The target is plastocyanin from Pseudomonadota: MTPVFSTLVRAASLVLGSTGLLFAFADAALADDSRTFTVVNGTSLPIRQIIVSPHDQSQWGPNLLRVPLLQPGQSHTVTVPPSFTDCNQDIKVAFEGIDAQPVWEYLNICNLRRIKLQYDAMSGVPLASYDE

The starting antibody Fv, numbered sequentially along each chain: VH: QVQLQQSGAELARPGASVKLSCKASGYTFTDYFISWVKQRTGQGLEWIGENYPGTGDAYHNEKFRGKATLTADKSSSTAYVQLSSLTSEDSAVYFCARLDYYLTLDYWGQGTLVTVSA VL: DVLMTQTPLSLPVSLGDQASISCRSSQSLVDINGNTYLEWYLQKPGQSPKLLIYKVSNRYSGVPDRFSGSGSGTDFTLKISRVEAEDLGVYYCFQFTFVPPTFGGGTKLEIK

Predicted structure:
Amino acid sequence: MTPVFSTLVRAASLVLGSTGLLFAFADAALADDSRTFTVVNGTSLPIRQIIVSPHDQSQWGPNLLRVPLLQPGQSHTVTVPPSFTDCNQDIKVAFEGIDAQPVWEYLNICNLRRIKLQYDAMSGVPLASYDE
Amino acid sequence: QVQLQQSGAELARPGASVKLSCKASGYTFTDYFISWVKQRTGQGLEWIGENYPGTGDAYHNEKFRGKATLTADKSSSTAYVQLSSLTSEDSAVYFCARLDYYLTLDYWGQGTLVTVSA
Amino acid sequence: DVLMTQTPLSLPVSLGDQASISCRSSQSLVDINGNTYLEWYLQKPGQSPKLLIYKVSNRYSGVPDRFSGSGSGTDFTLKISRVEAEDLGVYYCFQFTFVPPTFGGGTKLEIK
């Protein structure tokens, strides 16, 4: 027997035609990779720390890198503990070689599979491209 | 009730390999890193590396690259360290420990003694 | 790698004494957000290490209040206000602010 919440996400619900149709698929997608994603260093600088916080809460956790430095062009799988219930997170990095600590905001890490971080130190603008 | 139960003592010859196990219970095995720590007799603690059973990713202290191989089996909730090309320097107690969110080793196995002798 | 230096290597005490153990890191253990992942473990003879203190000064669940941690940057201290027999063993500091995480060399707390 499925949980009562159920009907909001069941396939083929009338009112939930577009949203409800994909309940099973959406649930499966969320369950598969919800707390793990790949970060690609698309910047020209080594990254030494990657931390996350629930969006706009500035409750930054520990460094998620398991290597001393993530070199330009390299990728690294990061894992955020499942105890985080809020899917919308901000990502902050620290670089080797400069003091800037740019933030990429409002990322749905429950759906995120891969993010390429881009940053131009001259303009100070963080950009990203990502897959879900 | 979190428990890490390690395999029994190993006696091995130089040049051989040994595979040590660490069976986890009382928590969701795939949600936490398992770390491995070496302690030679009368010596301090040395971090070997860690493995994340959820993805199979392993990260090693560079000192142990090529010496230690970290794996896990999700179906049996068991983490492993394989030590290769054994020498007397590998004679030690090997601990597994769970790494929590606060980056602490909050639960430890009882340790496995490895003795390498001719 | 971050080098962790503990002093003293051996600390003989009488029961009831205050004990103080020092740990010094080769670089600041403060991360980009001001957090310091510095921990203390006790290993009693024949046992695995047990967590005492995390993030410099927080006692782990079940750890008596006679244990306290302090310090910042590169200099850290574990104090035991009144040593009891169950406190004897080897104390290790440990850092995970940086990868790879590293242990100090240990301080043996023993009876005079």
């Amino acid at each position: 027997m499925t949980p009562v919440f159920s009907t909001l996400v069941r396939a083929a619900s009338l009112v939930l035609g577009s949203t409800g149709l994909l309940f099973a698929f959406a649930d499966a997608a969320l369950a598969d990779d919800s707390r793990t994603f790949t970060v690609v260093n698309g910047t020209s600088l080594p990254i030494r720390q990657i931390i996350v916080s629930p969006h706009d809460q500035s409750q930054w956790g520990p460094n998620l890198l398991r290597v001393p430095l993530l070199q330009p062009g390299q990728s690294h799988t990061v894992t955020v503990p499942p105890s985080f219930t809020d899917c919308n997170q901000d990502i902050k990095v620290a670089f080797e070689g400069i003091d800037a600590q740019p933030v990429w905001e409002y990322l749905n890490i429950c759906n995120l599979r891969r993010i390429k971080l881009q940053y131009d130190a001259m303009s100070g603008v963080p950009l990203a491209s990502y897959d879900e | 009730q979190v428990q890490l139960q390690q395999s029994g003592a190993e006696l091995a010859r130089p040049g051989a390999s040994v595979k040590l196990s660490c069976k986890a219970s009382g928590y969701t095995f795939t949600d936490y890193f398992i770390s491995w720590v070496k302690q030679r007799t009368g010596q301090g603690l040395e971090w070997i590396g860690e493995n994340y059973p959820g993805t199979g990713d392993a990260y090693h202290n560079e000192k142990f690259r090529g010496k230690a191989t970290l794996t896990a089996d999700k179906s049996s909730s068991t983490a492993y360290v394989q030590l290769s090309s054994l020498t007397s320097e590998d004679s030690a107690v090997y601990f597994c420990a769970r790494l929590d969110y606060y980056l602490t080793l909050d639960y430890w196995g009882q340790g496995t003694l490895v003795t390498v002798s001719a | 790698d971050v080098l962790m230096t503990q002093t003293p290597l051996s600390l003989p005490v009488s029961l009831g004494d205050q004990a103080s153990i020092s740990c010094r890191s080769s670089q600041s253990l403060v991360d980009i957000n001001g957090n310091t992942y510095l921990e203390w473990y006790l290993q009693k003879p024949g046992q695995s290490p047990k967590l005492l203190i995390y993030k410099v000064s927080n006692r782990y669940s079940g750890v008596p209040d006679r244990f306290s941690g302090s310090g910042s940057g590169t200099d850290f201290t574990l104090k035991i206000s009144r040593v009891e027999a169950e406190d004897l063993g080897v104390y290790y500091c440990f850092q995970f602010t940086f990868v790879p995480p590293t242990f100090g060399g240990g301080t043996k707390l023993e009876i005079k």

Every structure and binding outcome here is a computed prediction rather than a measurement.

Problem: Is the VH L103F design predicted to be a weaker or stronger partner for the target than the starting baseline?

Solution: Far weaker, it appears. The CDR-H3 leucine rests against target P62, whereas with phenylalanine the complex cannot be modelled reliably. The larger, rigid ring may not fit here.

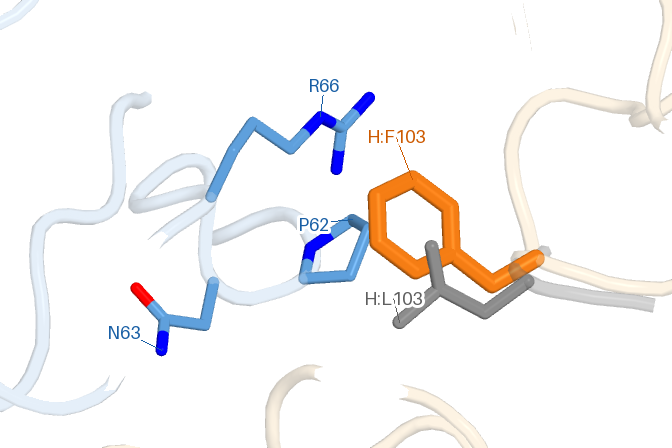
VH L103F, with the old side chain gray, the new one orange, and target P62, N63 and R66 blue. These views use one predicted model apiece and draw its polar contacts as dashes; the text goes by what most predictions agree on, which may be fewer bonds.

Problem: Do VH F33L and VH Y101H together tend to improve or spoil predicted binding?

Solution: They tend to spoil it badly. In the baseline, VH F33 meets target R66, and VH Y101 covers target P62, P81 and F84. The mutant finds no convincing placement. Shrinking both aromatics may remove important packing, but neither mutation can be blamed alone.

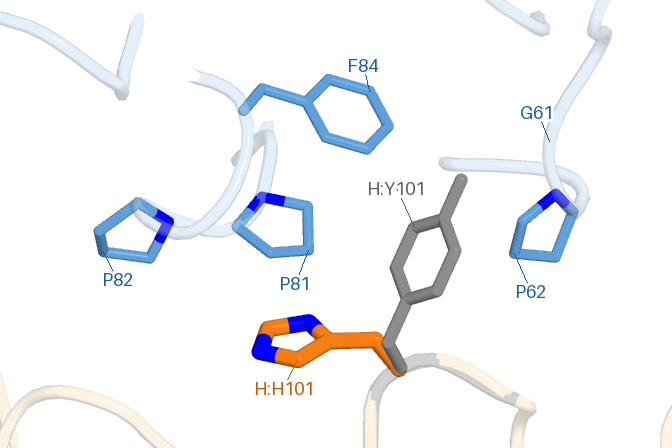
VH Y101H, laid onto the earlier design's pose, with target P62, P81 and F84.

Problem: How does pairing VL I32N with VL Y37N change predicted binding?

Solution: It erodes binding severely. In CDR-L1, the isoleucine nestles among target I51, K92, A94 and Q101, while the tyrosine touches target P62. The asparagines yield no trustworthy complex, perhaps because small polar groups replace that packing poorly. Their separate effects are unknown.

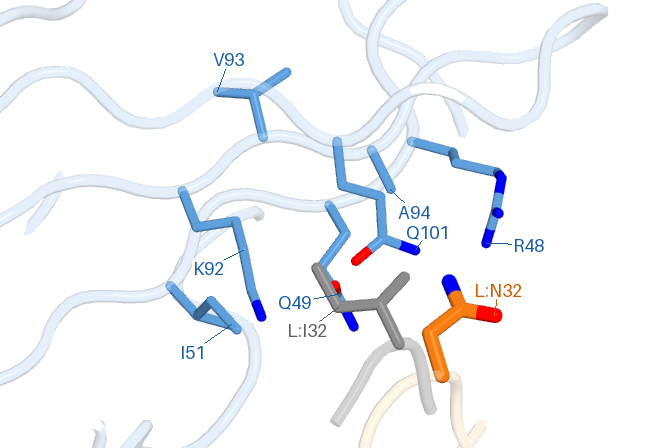
VL I32N with target I51, K92, A94 and Q101.

Problem: What is VH Y102W expected to do to binding?

Solution: It enhances predicted binding and joins the baseline. The CDR-H3 tyrosine has no consistent partner, whereas tryptophan reaches target G61 and P62. The broader ring's added packing seems to outweigh a lost contact between VL V99 and target P68.

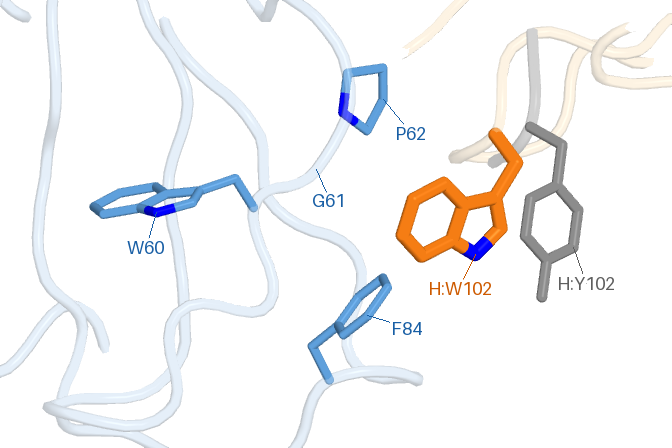
VH Y102W with target W60, G61, P62 and F84.

Problem: Do VL N33E and VL F98L together make a weaker or stronger partner?

Solution: Stronger, by prediction, and both are carried forward. At VL 33, a hydrogen bond to target K92 becomes a salt bridge, and glutamate touches target I51 as well as W60. VL F98 only grazes target Q49, and its replacement has no lasting contact, while nearby VL F96 gains packing against target R66. Charge pairing is a plausible cause, though neither mutation is tested alone.

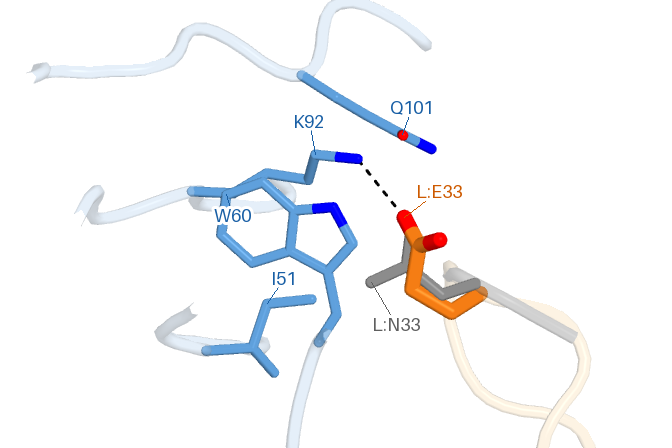
VL N33E with target I51, W60 and K92.

Problem: Does VH W102Y tend to improve or spoil predicted binding?

Solution: It tends to spoil it, so tryptophan stays. Restoring tyrosine gives up target G61 and P62 for a faint touch on target F84, supporting the idea that the larger ring's reach matters.

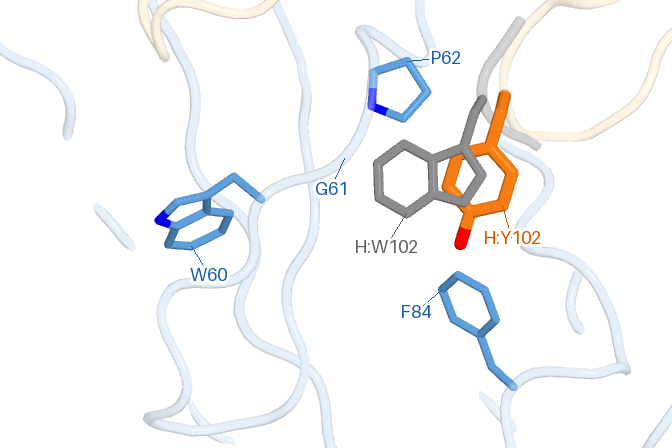
VH W102Y with target G61, P62 and F84.

Problem: How does VH Y52V change binding?

Solution: It leaves predicted binding about as is, and the baseline stands. The CDR-H2 tyrosine lies against target T79, which the shorter valine scarcely reaches. That contact apparently contributes little.

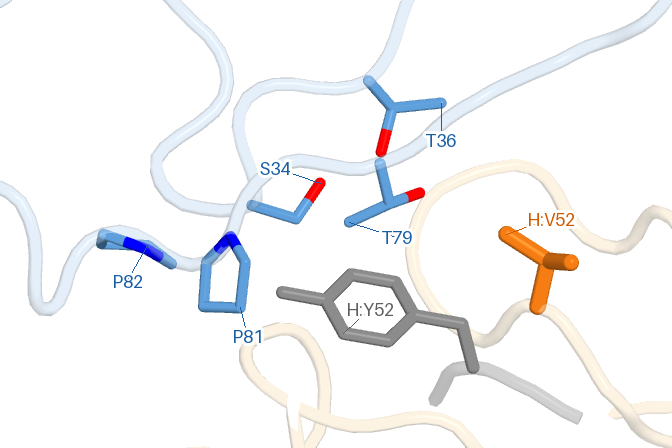
VH Y52V with target S34, T79 and P81.

Problem: Does the VL D31N design hold onto the target as well as the baseline?

Solution: Yes, about as well in the prediction, but it is not adopted. Both side chains merely brush target Q49 and G61, suggesting that charge matters little at this CDR-L1 position. Nearby, VL E33 gains packing with target K92, while VL I32 loses it with target Q49.

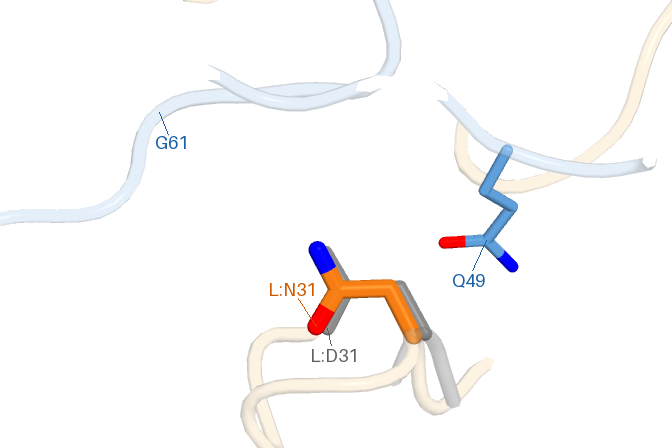
VL D31N with target Q49 and G61.

Problem: What does VL F96D do to binding?

Solution: It leaves computed binding essentially unchanged, so phenylalanine remains. This CDR-L3 position trades packing against target R66 for a salt bridge to it, and VH D57 gains a hydrogen bond to target T77. Arginine can partner either a ring or a carboxylate, and the exchange seems roughly even.

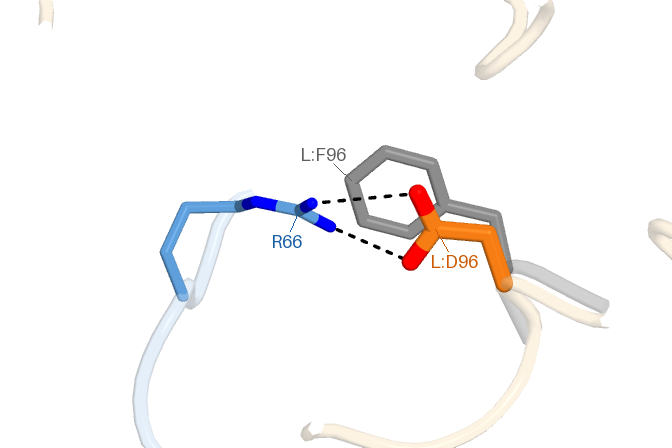
VL F96D with target R66.

Problem: Is the VH Y101F design a weaker or stronger partner for the target?

Solution: Weaker, the prediction suggests. The CDR-H3 tyrosine contacts target P62, L64, V80, P81 and F84, while phenylalanine shifts to target T79, P81 and P82. The hydroxyl may help position the ring, although no hydrogen bond is identified to explain this.

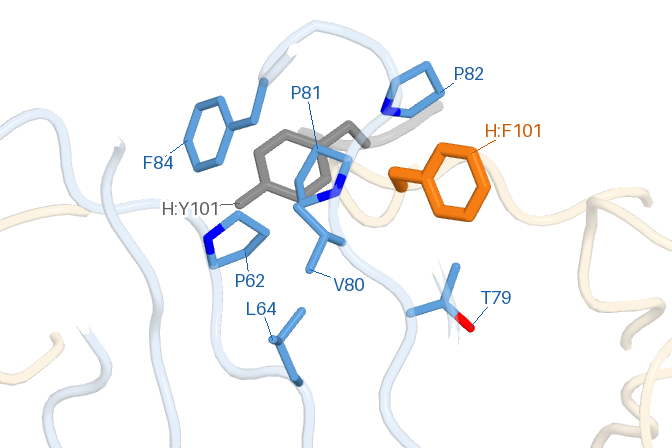
VH Y101F with target P62, T79, V80, P81 and F84.

Problem: Does VH Y101R tend to improve or spoil modelled binding?

Solution: It tends to spoil it greatly. Of the tyrosine's partners, arginine keeps only target F84, and neighbouring VH W102 loses target G61. A flexible, charged chain probably suits this largely nonpolar patch poorly.

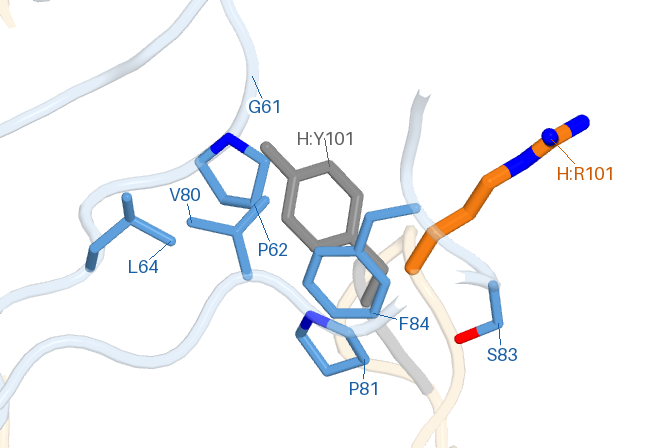
VH Y101R with target G61, P62, P81 and F84.

Problem: Briefly, how does VH D57S change binding?

Solution: It boosts predicted binding and enters the baseline. The CDR-H2 aspartate sits against target T77, whereas serine only skims target T36 and T77, and VH Y52 gains contact with target P81. A smaller, neutral residue may let the loop settle, but the contacts alone do not clearly explain the gain.

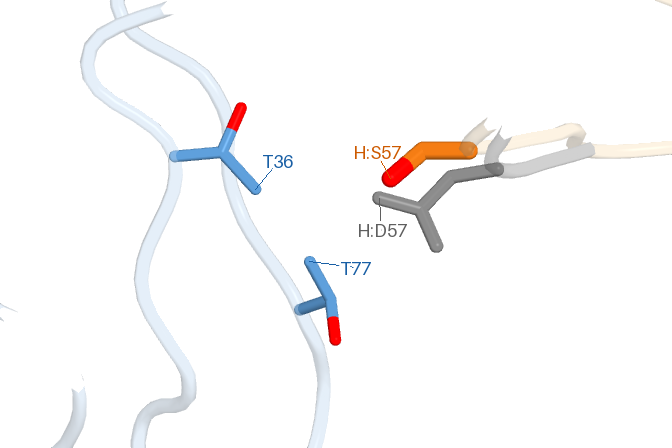
VH D57S with target T36 and T77.

Problem: With VH T55Q and VL N35H, does the design hold on as well as before?

Solution: Yes, it is expected to hold about as well, and neither mutation is kept. Glutamine preserves threonine's contact with target T36 and adds a hydrogen bond to target S34. At VL 35, either residue only grazes target W60. The new bond brings the pair no evident advantage, perhaps because it replaces bonds to water.

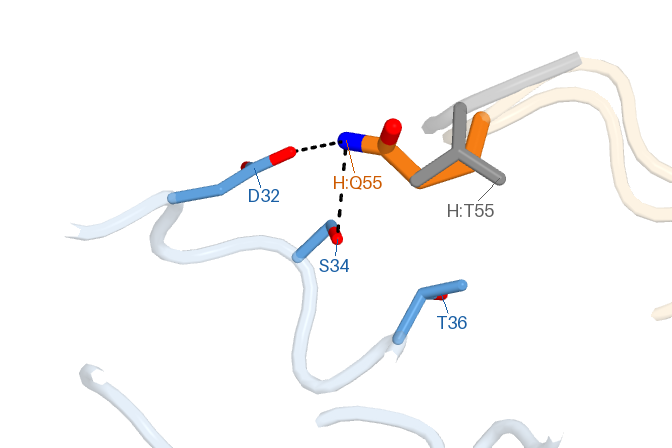
VH T55Q with target D32, S34 and T36.

Problem: What do VH Y101E and VL I32H together do to binding?

Solution: They sharply impair predicted binding. VH Y101 spans target G61, P62, V80, P81 and S83, of which glutamate retains only P81. Histidine at VL 32 touches target R48 but loses the backbone hydrogen bond to target Q49 and the packing with I51 and K92. Elsewhere, VH Y32 gains target P82, while VH Y52 loses target P81 and VH W102 loses target G61. Both mutations plausibly disrupt nonpolar packing, in unknown shares.

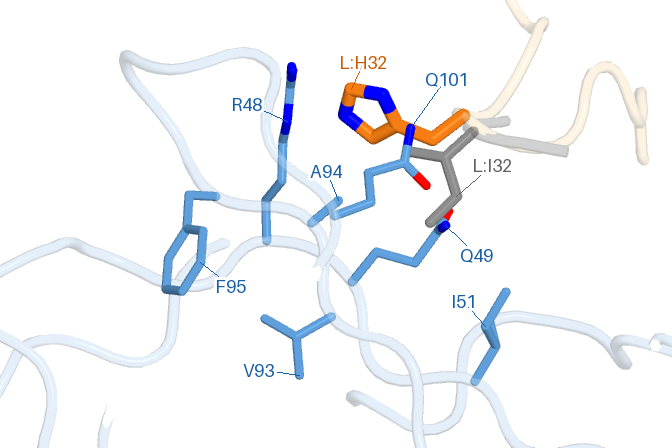
VL I32H with target R48, Q49, I51, A94 and Q101.

The best design overall carries VH D57S, VH Y102W, VL N33E and VL F98L, and is predicted to bind far better than the start.

Its sequence: VH: QVQLQQSGAELARPGASVKLSCKASGYTFTDYFISWVKQRTGQGLEWIGENYPGTGSAYHNEKFRGKATLTADKSSSTAYVQLSSLTSEDSAVYFCARLDYWLTLDYWGQGTLVTVSA VL: DVLMTQTPLSLPVSLGDQASISCRSSQSLVDIEGNTYLEWYLQKPGQSPKLLIYKVSNRYSGVPDRFSGSGSGTDFTLKISRVEAEDLGVYYCFQFTLVPPTFGGGTKLEIK

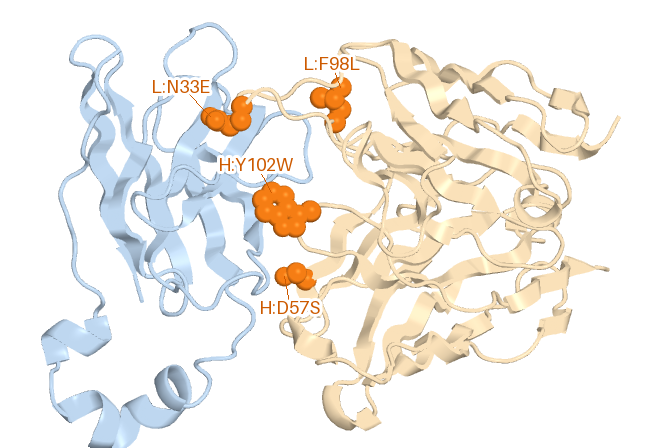
The whole final complex, with the target pale blue, the binder pale orange and side chains that differ from the start as orange spheres.

The predictions favor a CDR-H3 fitted closely around target P62: tyrosine at VH 101, extending to target V80 and P81, tryptophan at VH 102, also covering target G61, and leucine at VH 103. In CDR-L1, they favor nonpolar isoleucine at VL 32 against target I51 and A94, glutamate at VL 33 opposite target K92, and tyrosine at VL 37 beside target P62, although this evidence comes from paired mutations. Serine is preferred to aspartate at VH 57.

Target R66 keeps a salt bridge with VH E50, a position left untested, and accepts either phenylalanine or aspartate at VL 96. VH 52, VH 55, VL 31 and VL 35 tolerate the mutations tried. The predictions argue against phenylalanine at VH 103, a smaller ring at VH 102, combinations that make VL 32 polar, and replacing VH Y101, even with phenylalanine.